The starting design was an antibody Fv directed at a protein from a Fic family toxin-antitoxin system of Propionibacteriaceae. All structures and outcomes described here were computed, not measured.

Target: MFDGHEAFPTLAAKAARLAFGVAEAQTFEDGNKRLALESALLFLEISGAVLDMSQDHAAHLIWSVATKDVSLDQLIIEFSSCITISTV

Starting design: VH: QVQLVQSGAEVKKPGSSVKVSCKASGGTFRSGEIGWVRQAPGQGLEWVGSVFVSIGKPNYARKFQGRVTITADKSSNIAYMELTSLRFEDTAVYYCARPPLYRLTLRRPREEKEPDVWGQGTTVTVSS VL: QSALTQPPSASGSPGQSVTISCTGTYNDDGRYYSVSWYQQHAGKVPKLMIFEDSKRPSGVPDRFSGSKSGNTASLTVSGLQAEDEADYYCSSLEARTYVVVFGGGTKLTVL

Modelled complex:
């Protein structure tokens, strides 16, 4: 049974903060967006969670962070709505 | 299966507005991005815009900027597209759509959770 | 602004292969970010056949394949069957704005 893991709101917030920080760096423009998403996905996978999201939605969301159209708080909300338990 | 059910056909005069609804049936909206695509008679597909459902943040094609408002009400599972200052060339079938959902993993193969879903389309006719 | 250019029509006999091109032009490097392909039978809603240049959603036969080289994406339908007769649209995310752009569409006829 899933036990001892952080609550999904906490995991979503940590993943969002990680992705947000990488996306805002704005070094290596396309590379930063990919790294931002991949870092969040890796963190969630290690933590026993996953994002259920379309490929284009994820790319667009990270791009929207980089262009400042999506705030950190908004990113946390979007990730929280997509997060589920990863079955191992 | 989740289905997207759209509001019925509309006949409008130039200069007026139309608001098309798109409701998830057989389930709730999942988080995601709902897109709106139109198709004029005998023409191809044209993207109008989209919205991030959970945060209500839209993205619009430049052509429609200033005339379109796309919203989502997560509690009722309905997305809306409103187009104002209607012109004859706005006559089209308007579709809502949600792309396929994937379990986005980095190290494991990504699993498709749900296929792409399209509404049945809403015919909007602009005539005098 | 930029448009994705497709041939207006394509044709092939059952069992043959047909390739449909999708070429874009931008003010910048002329590249689209991620190419998708949609199939639309007459009177029906579109269906996603290819995404991220070459990936197939579940339930799409592997005789549908996608590729991209330079400013041109291609959809290849091998082992052509009568039910493949439809309109085909490419789409892409514009690199600077992440808005979606569709090609003009290609009517595929199975002879």
């Amino acid at each position: 049974m899933f036990d001892g893991h952080e609550a999904f709101p906490t995991l979503a917030a940590k993943a969002a903060r990680l992705a947000f920080g990488v996306a805002e760096a704005q070094t290596f423009e396309d590379g930063n967006k990919r790294l931002a998403l991949e870092s969040a996905l890796l963190f969630l996978e290690i933590s026993g969670a996953v994002l259920d999201m379309s490929q284009d939605h994820a790319a667009h969301l990270i791009w929207s962070v980089a262009t400042k159209d999506v705030s950190l708080d908004q990113l946390i909300i979007e990730f929280s709505s997509c997060i589920t338990i990863s079955t191992v | 299966q989740v289905q997207l059910v759209q509001s019925g056909a509309e006949v409008k005069k130039p200069g007026s507005s139309v608001k098309v609804s798109c409701k998830a049936s057989g389930g709730t909206f999942r988080s995601g991005e709902i897109g709106w695509v139109r198709q004029a008679p005998g023409q191809g597909l044209e993207w109008v815009g989209s919205v991030f459902v959970s945060i209500g943040k839209p993205n619009y094609a430049r052509k429609f900027q200033g005339r379109v408002t796309i919203t989502a009400d997560k509690s009722s599972n309905i997305a809306y597209m409103e187009l104002t200052s209607l012109r004859f060339e706005d006559t089209a079938v308007y579709y809502c759509a949600r792309p396929p959902l994937y379990r986005l993993t980095l190290r494991r193969p990504r699993e498709e959770k749900e296929p792409d879903v399209w509404g049945q389309g809403t015919t909007v006719t602009v005539s005098s | 602004q930029s448009a994705l250019t497709q041939p207006p029509s394509a044709s092939g006999s059952p069992g043959q292969s047909v390739t449909i091109s999708c070429t874009g032009t931008y003010n910048d490097d002329g590249r689209y970010y991620s190419v998708s392909w949609y199939q639309q039978h007459a009177g029906k809603v579109p269906k996603l056949m290819i995404f991220e240049d070459s990936k197939r959603p579940s339930g799409v036969p592997d005789r549908f394949s996608g590729s991209k080289s330079g400013n041109t994406a291609s959809l290849t339908v091998s082992g052509l069957q009568a039910e493949d007769e439809a309109d085909y649209y490419c789409s892409s995310l514009e690199a600077r704005t992440y808005v979606v752009v569709f090609g003009g569409g290609t009517k595929l006829t199975v002879l």

Numbering runs sequentially along each chain. Binder residues are marked VH or VL, and unmarked residues belong to the target.

CDR-H3 lay along the target's V50 to S54 stretch, pairing backbones with L51 and M53, and reached the helix bearing L41, L42 and E45. VH E33, VH F52 and VH N59 gathered around H60, while VH I55 covered V70, Q74 and I77. The light chain met Q55 and, through VL Y98, the helical patch of A59, H60 and W63.

## Variant 1

VH G32L, F52W and L106F enlarged a glycine that grazed H57 and E78, a ring against H57, H60, L61 and V70, and a leucine against E38 and L42. Together they made for an essentially unchanged binder in the prediction. VH F106 added L41, but VH W52 lost V70 and VH E33 let go of both histidines, so gains and losses may have cancelled.

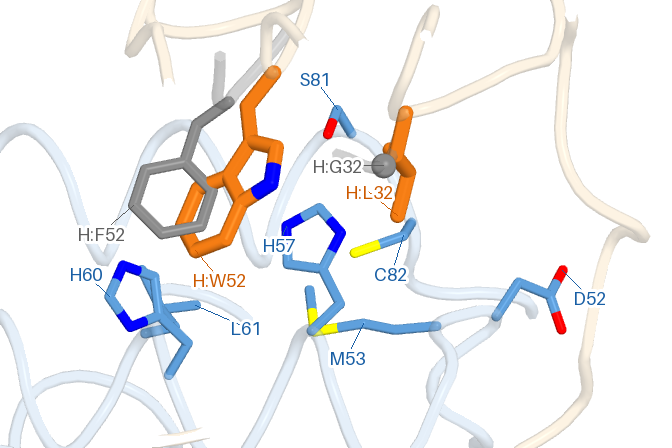
VH F52W and G32L near H57, H60 and L61, with old side chains gray, new ones orange and target residues blue. Dashes in these pictures mark polar contacts in a single prediction; the text follows the consensus of the predictions, so the two can differ.

## Variant 2

VH T105D and VL Y98E put acids in place of a threonine against E45 and a tyrosine against A59, H60 and W63. Predicted binding was greatly reduced. The model could not place this variant reliably, so its contacts are unknown. Repulsion from E45 and the loss of an aromatic surface are both plausible causes.

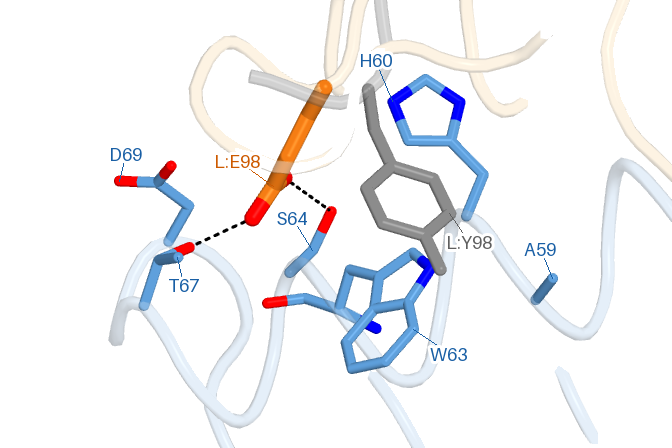
VL Y98E beside A59, H60 and W63.

## Variant 3

VH F52Y added a hydroxyl to the ring beside H60, and VL R96E reversed a charge at the edge of W63. The predicted result was little change in affinity. VH Y52 hydrogen-bonded to H60 while VH E33 stopped doing so, apparently trading one partner for another. VL E96 leaned on W63 but came near the like-charged D30.

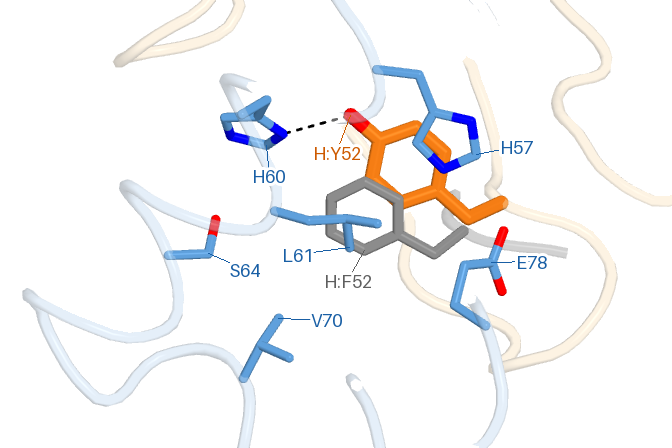
VH F52Y among H57, H60 and L61.

## Variant 4

VH R108Y replaced an arginine that brushed E45, S86 and V88, and VL Y98F removed the hydroxyl from the ring against W63. Recognition was expected to continue much as before. VH Y108 found no stable partner, while VL F98 kept A59, H60 and W63, suggesting that the ring mattered more there than its hydroxyl.

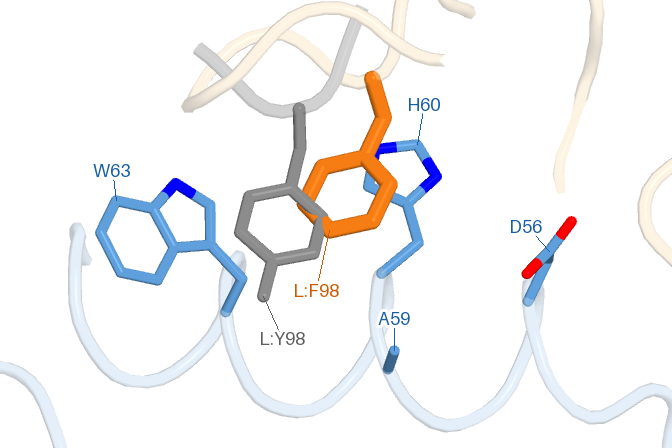
VL Y98F against A59, H60 and W63.

## Variant 5

VL R31V, Y33D and V99L changed three residues that had no lasting contact with the target. The computed effect was favorable for binding, and this variant became the working design. VL V31 settled against L37 and E38 and formed a backbone hydrogen bond to Q55. VL D33 stayed unengaged, and VL L99 only skimmed H60. A compact nonpolar side chain may have let CDR-L1 approach, although no mutation was tested alone.

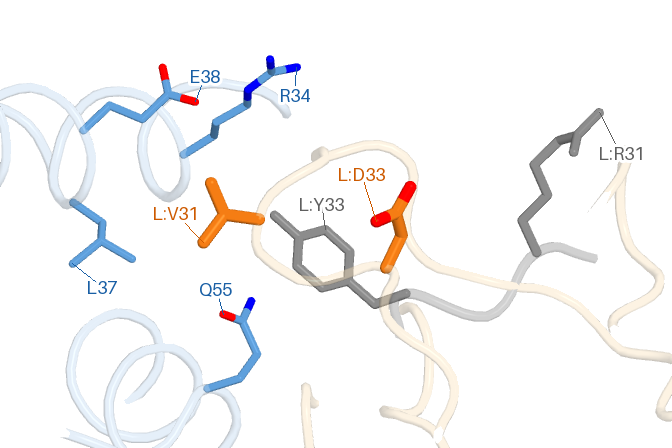
VL R31V and Y33D near R34, L37, E38 and Q55, with the old binder laid onto the new pose.

## Variant 6

VH P100F, R103I and R110K came together. The proline had grazed M53 and S54, and VH R110 had grazed L41. VH R103 had lain against V50, with a salt bridge to D52 and hydrogen bonds to T84 and the I85 backbone. According to the model, the set likely diminished binding. VH I103 kept only V50, and the other two gained nothing. Losing the arginine's polar network was a probable cost.

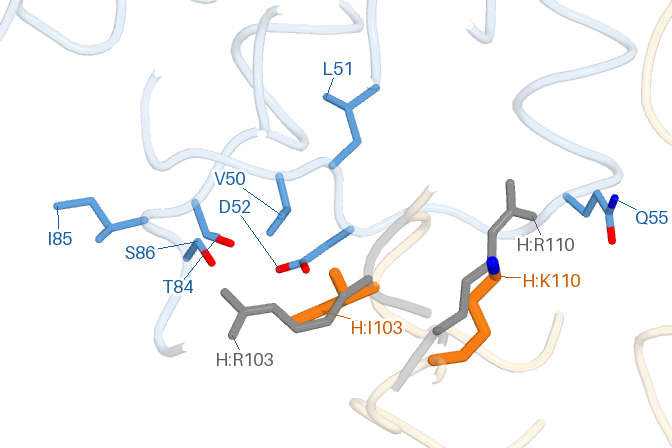
VH R103I and R110K with V50, D52, Q55, T84 and I85.

## Variant 7

VH S31D and VL L93D made acids of two residues in light contact, the serine with H57, S81 and C82 and the leucine with D56, A59 and H60. They made for a worse predicted binder. VH D31 rested on S81 and VL D93 hydrogen-bonded to H60, but a carboxylate near D56 may have cost more than that bond returned.

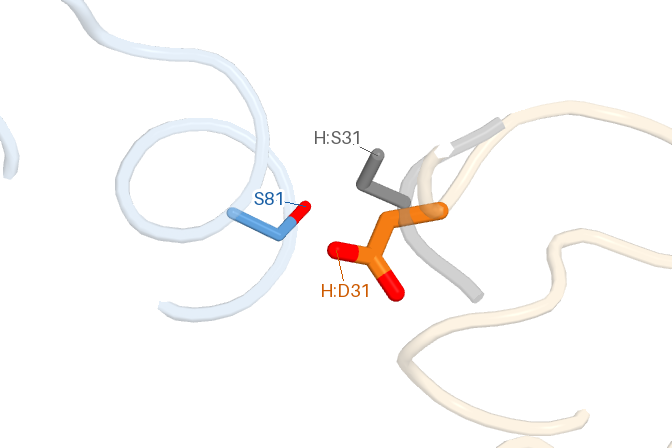
VH S31D beside S81.

## Variant 8

VH L104I altered a leucine that lay against L41 and M53 and paired backbones with L51. VL V31Y enlarged the valine against L37 and E38. Modelled binding fell sharply. VH I104 kept the same partners, whereas VL Y31 left L37 and E38 for R34. The ring may have been too bulky, or isoleucine's branching may have fitted poorly. The contacts did not settle which.

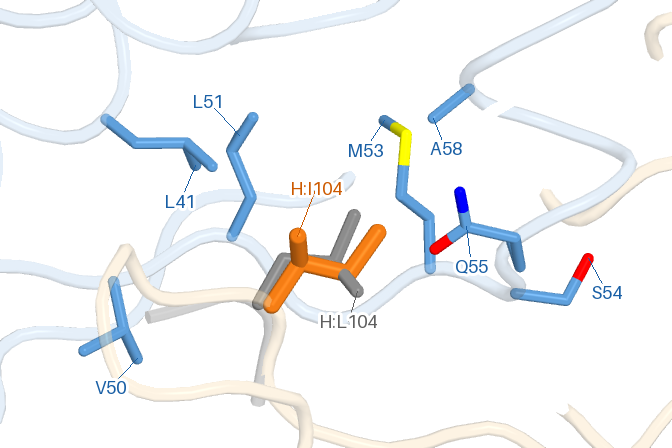
VH L104I among L41, L51 and M53.

## Variant 9

VH T105S removed a methyl group from the residue against E45, and VL D28S neutralized an acid at the fringe of R34. The prediction was a loss of affinity. VH S105 hydrogen-bonded to E45, but VL S28 lost touch with the target, and the bond between VL V31 and Q55 disappeared. Poorer packing or weaker attraction to R34 could have been responsible.

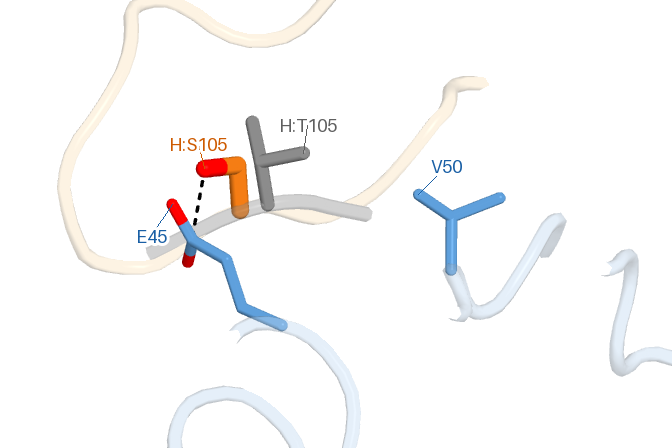
VH T105S near E45 and V50.

## Variant 10

VH Y102F took the hydroxyl from a residue paired with the M53 backbone, and VL S34D charged a serine just within reach of Q55. Recognition was expected to deteriorate. The backbone pairing survived and VL D34 hydrogen-bonded to Q55, but VL V31 lost its own bond to Q55 and VL Y32 left K33. The new interaction may have unsettled CDR-L1.

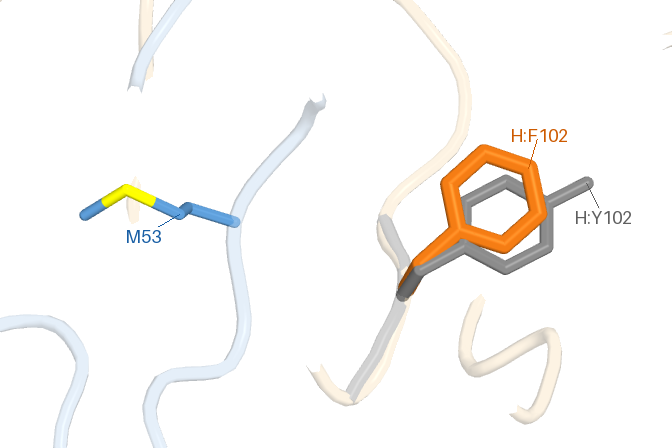
VH Y102F beside M53.

## Variant 11

VH R107G, VL V31G and VL L93A trimmed an arginine engaging L42 and E45, the valine against L37 and E38, and the leucine skirting D56, A59 and H60. The computed effect was unfavorable for binding. The pose shifted, VH G107 disengaged and the other two kept only faint contacts. Less buried surface and floppier loops were plausible reasons.

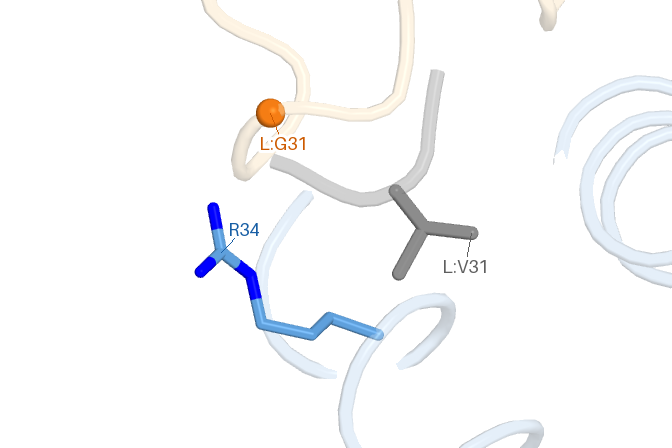
VL V31G near R34, with the old binder laid onto the new pose.

## Variant 12

VH F52Y returned, now with VH R107Y. The phenylalanine had touched H57, H60, L61 and E78, and the arginine L42 and E45. The model indicated that the pair likely had little effect on binding. VH Y52 bonded to H60 and the L61 backbone, and VH E33 again lost H60. VH Y107 preserved both the L42 contact and the backbone bond to E45, so positive charge seemed dispensable there.

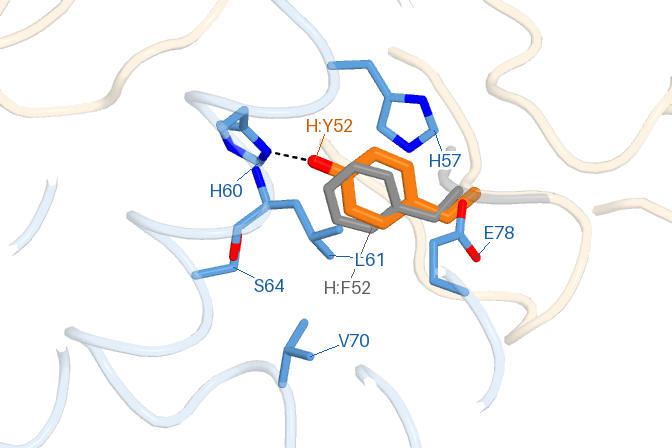
VH F52Y with H57, H60, L61 and E78.

## Variant 13

VH G32S and VL L93F enlarged the glycine bordering H57 and E78 and the leucine bordering D56, A59 and H60. They made for a better predicted binder, which became the working design. VL F93 lay against D56, while VH S32 only brushed H57. Next to it, VH E33 gave up H60 and bonded to S54 and the H57 side chain. The ring may have filled space that leucine, aspartate and alanine could not, though the serine may also have helped.

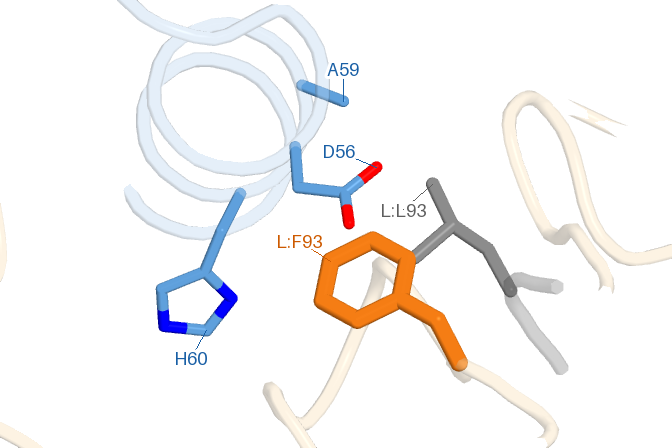
VL L93F beside D56, A59 and H60.

## Variant 14

VH L104Y replaced the leucine against L41 and M53. VH R108Y replaced an arginine that by now engaged E45 and hydrogen-bonded to S86. Predicted binding dropped steeply. VH Y104 reached Q55 and A58 but lost M53, and VH Y108 merely grazed E38. Since VH R108Y had been tolerated in variant 4, suspicion fell on a poor fit at VH 104, although the arginine now had more to lose.

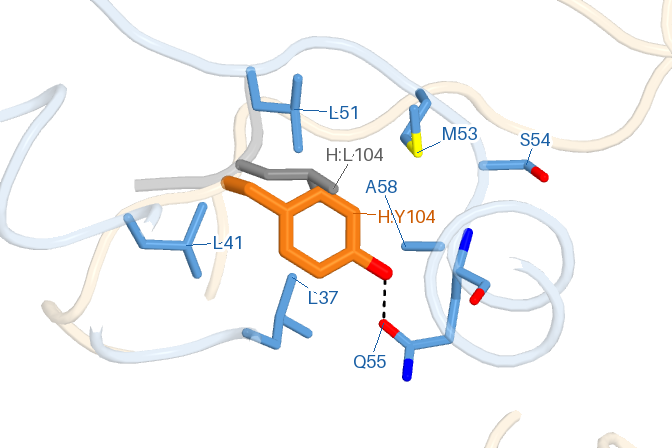
VH L104Y among L41, L51, M53, Q55 and A58.

## Variant 15

VH L101R replaced a leucine resting on M53, and VL A95P replaced an alanine whose backbone bonded to H60. The prediction was a gain of affinity, and both mutations entered the working design. VH R101 lay against D52 and hydrogen-bonded to its backbone, VL P95 made no lasting contact, and VH E33 regained H60. Positive charge probably suited this acidic spot, and proline may have stiffened CDR-L3.

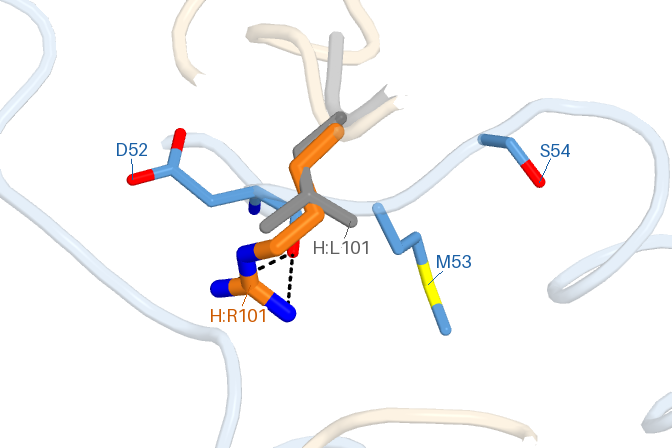
VH L101R beside D52, M53 and S54.

## Variant 16

VH L106Y and VL E52H changed the leucine against E38 and L42 and a glutamate against Q55. Recognition was expected to worsen. VH Y106 added L41 and VL H52 kept Q55, while VH T105 slipped from E45 and VL Y98 from A59. These small shifts offered no clear explanation.

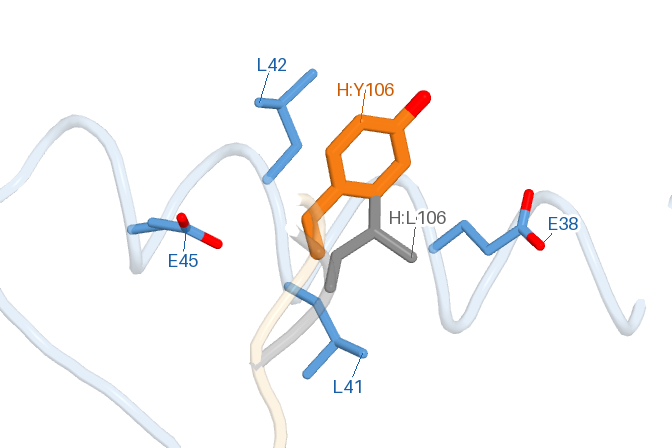
VH L106Y with E38, L41, L42 and E45.

## What the predictions favor

Variant 15 was the best design overall, with a confidently modelled interface and far better predicted binding than the start. It carried VH G32S and L101R together with VL R31V, Y33D, L93F, A95P and V99L.

Final design: VH: QVQLVQSGAEVKKPGSSVKVSCKASGGTFRSSEIGWVRQAPGQGLEWVGSVFVSIGKPNYARKFQGRVTITADKSSNIAYMELTSLRFEDTAVYYCARPPRYRLTLRRPREEKEPDVWGQGTTVTVSS VL: QSALTQPPSASGSPGQSVTISCTGTYNDDGVYDSVSWYQQHAGKVPKLMIFEDSKRPSGVPDRFSGSKSGNTASLTVSGLQAEDEADYYCSSFEPRTYLVVFGGGTKLTVL

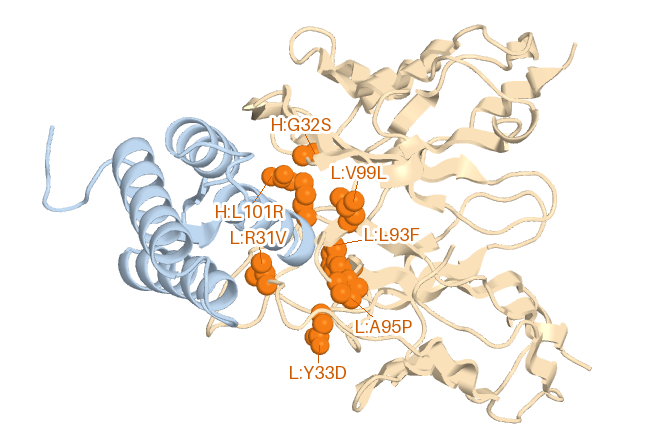
The final complex, with the target pale blue, the binder pale orange and side chains that differ from the start as orange spheres.

The predictions favored a CDR-H3 that paired backbones with L51 and M53, with arginines at VH 101 and 103 near D52 and the I85 backbone. They also favored leucine at VH 104 against L41 and M53, and VH 105 to 108 wrapped around L42 and E45. Aromatic rings suited VH 52 against H57, H60 and L61, VL 93 against D56, and VL 98 against W63. A compact valine suited VL 31, which ended up among K33, R34, A59, I62 and W63.

Because mutations came in groups, the cautions remain inferences. The predictions argued against new acids near E45 or D56, against replacing VH L104, and against either glycine or tyrosine at VL 31. An added hydrogen bond was no guarantee of better predicted binding, and often came with the loss of an existing one.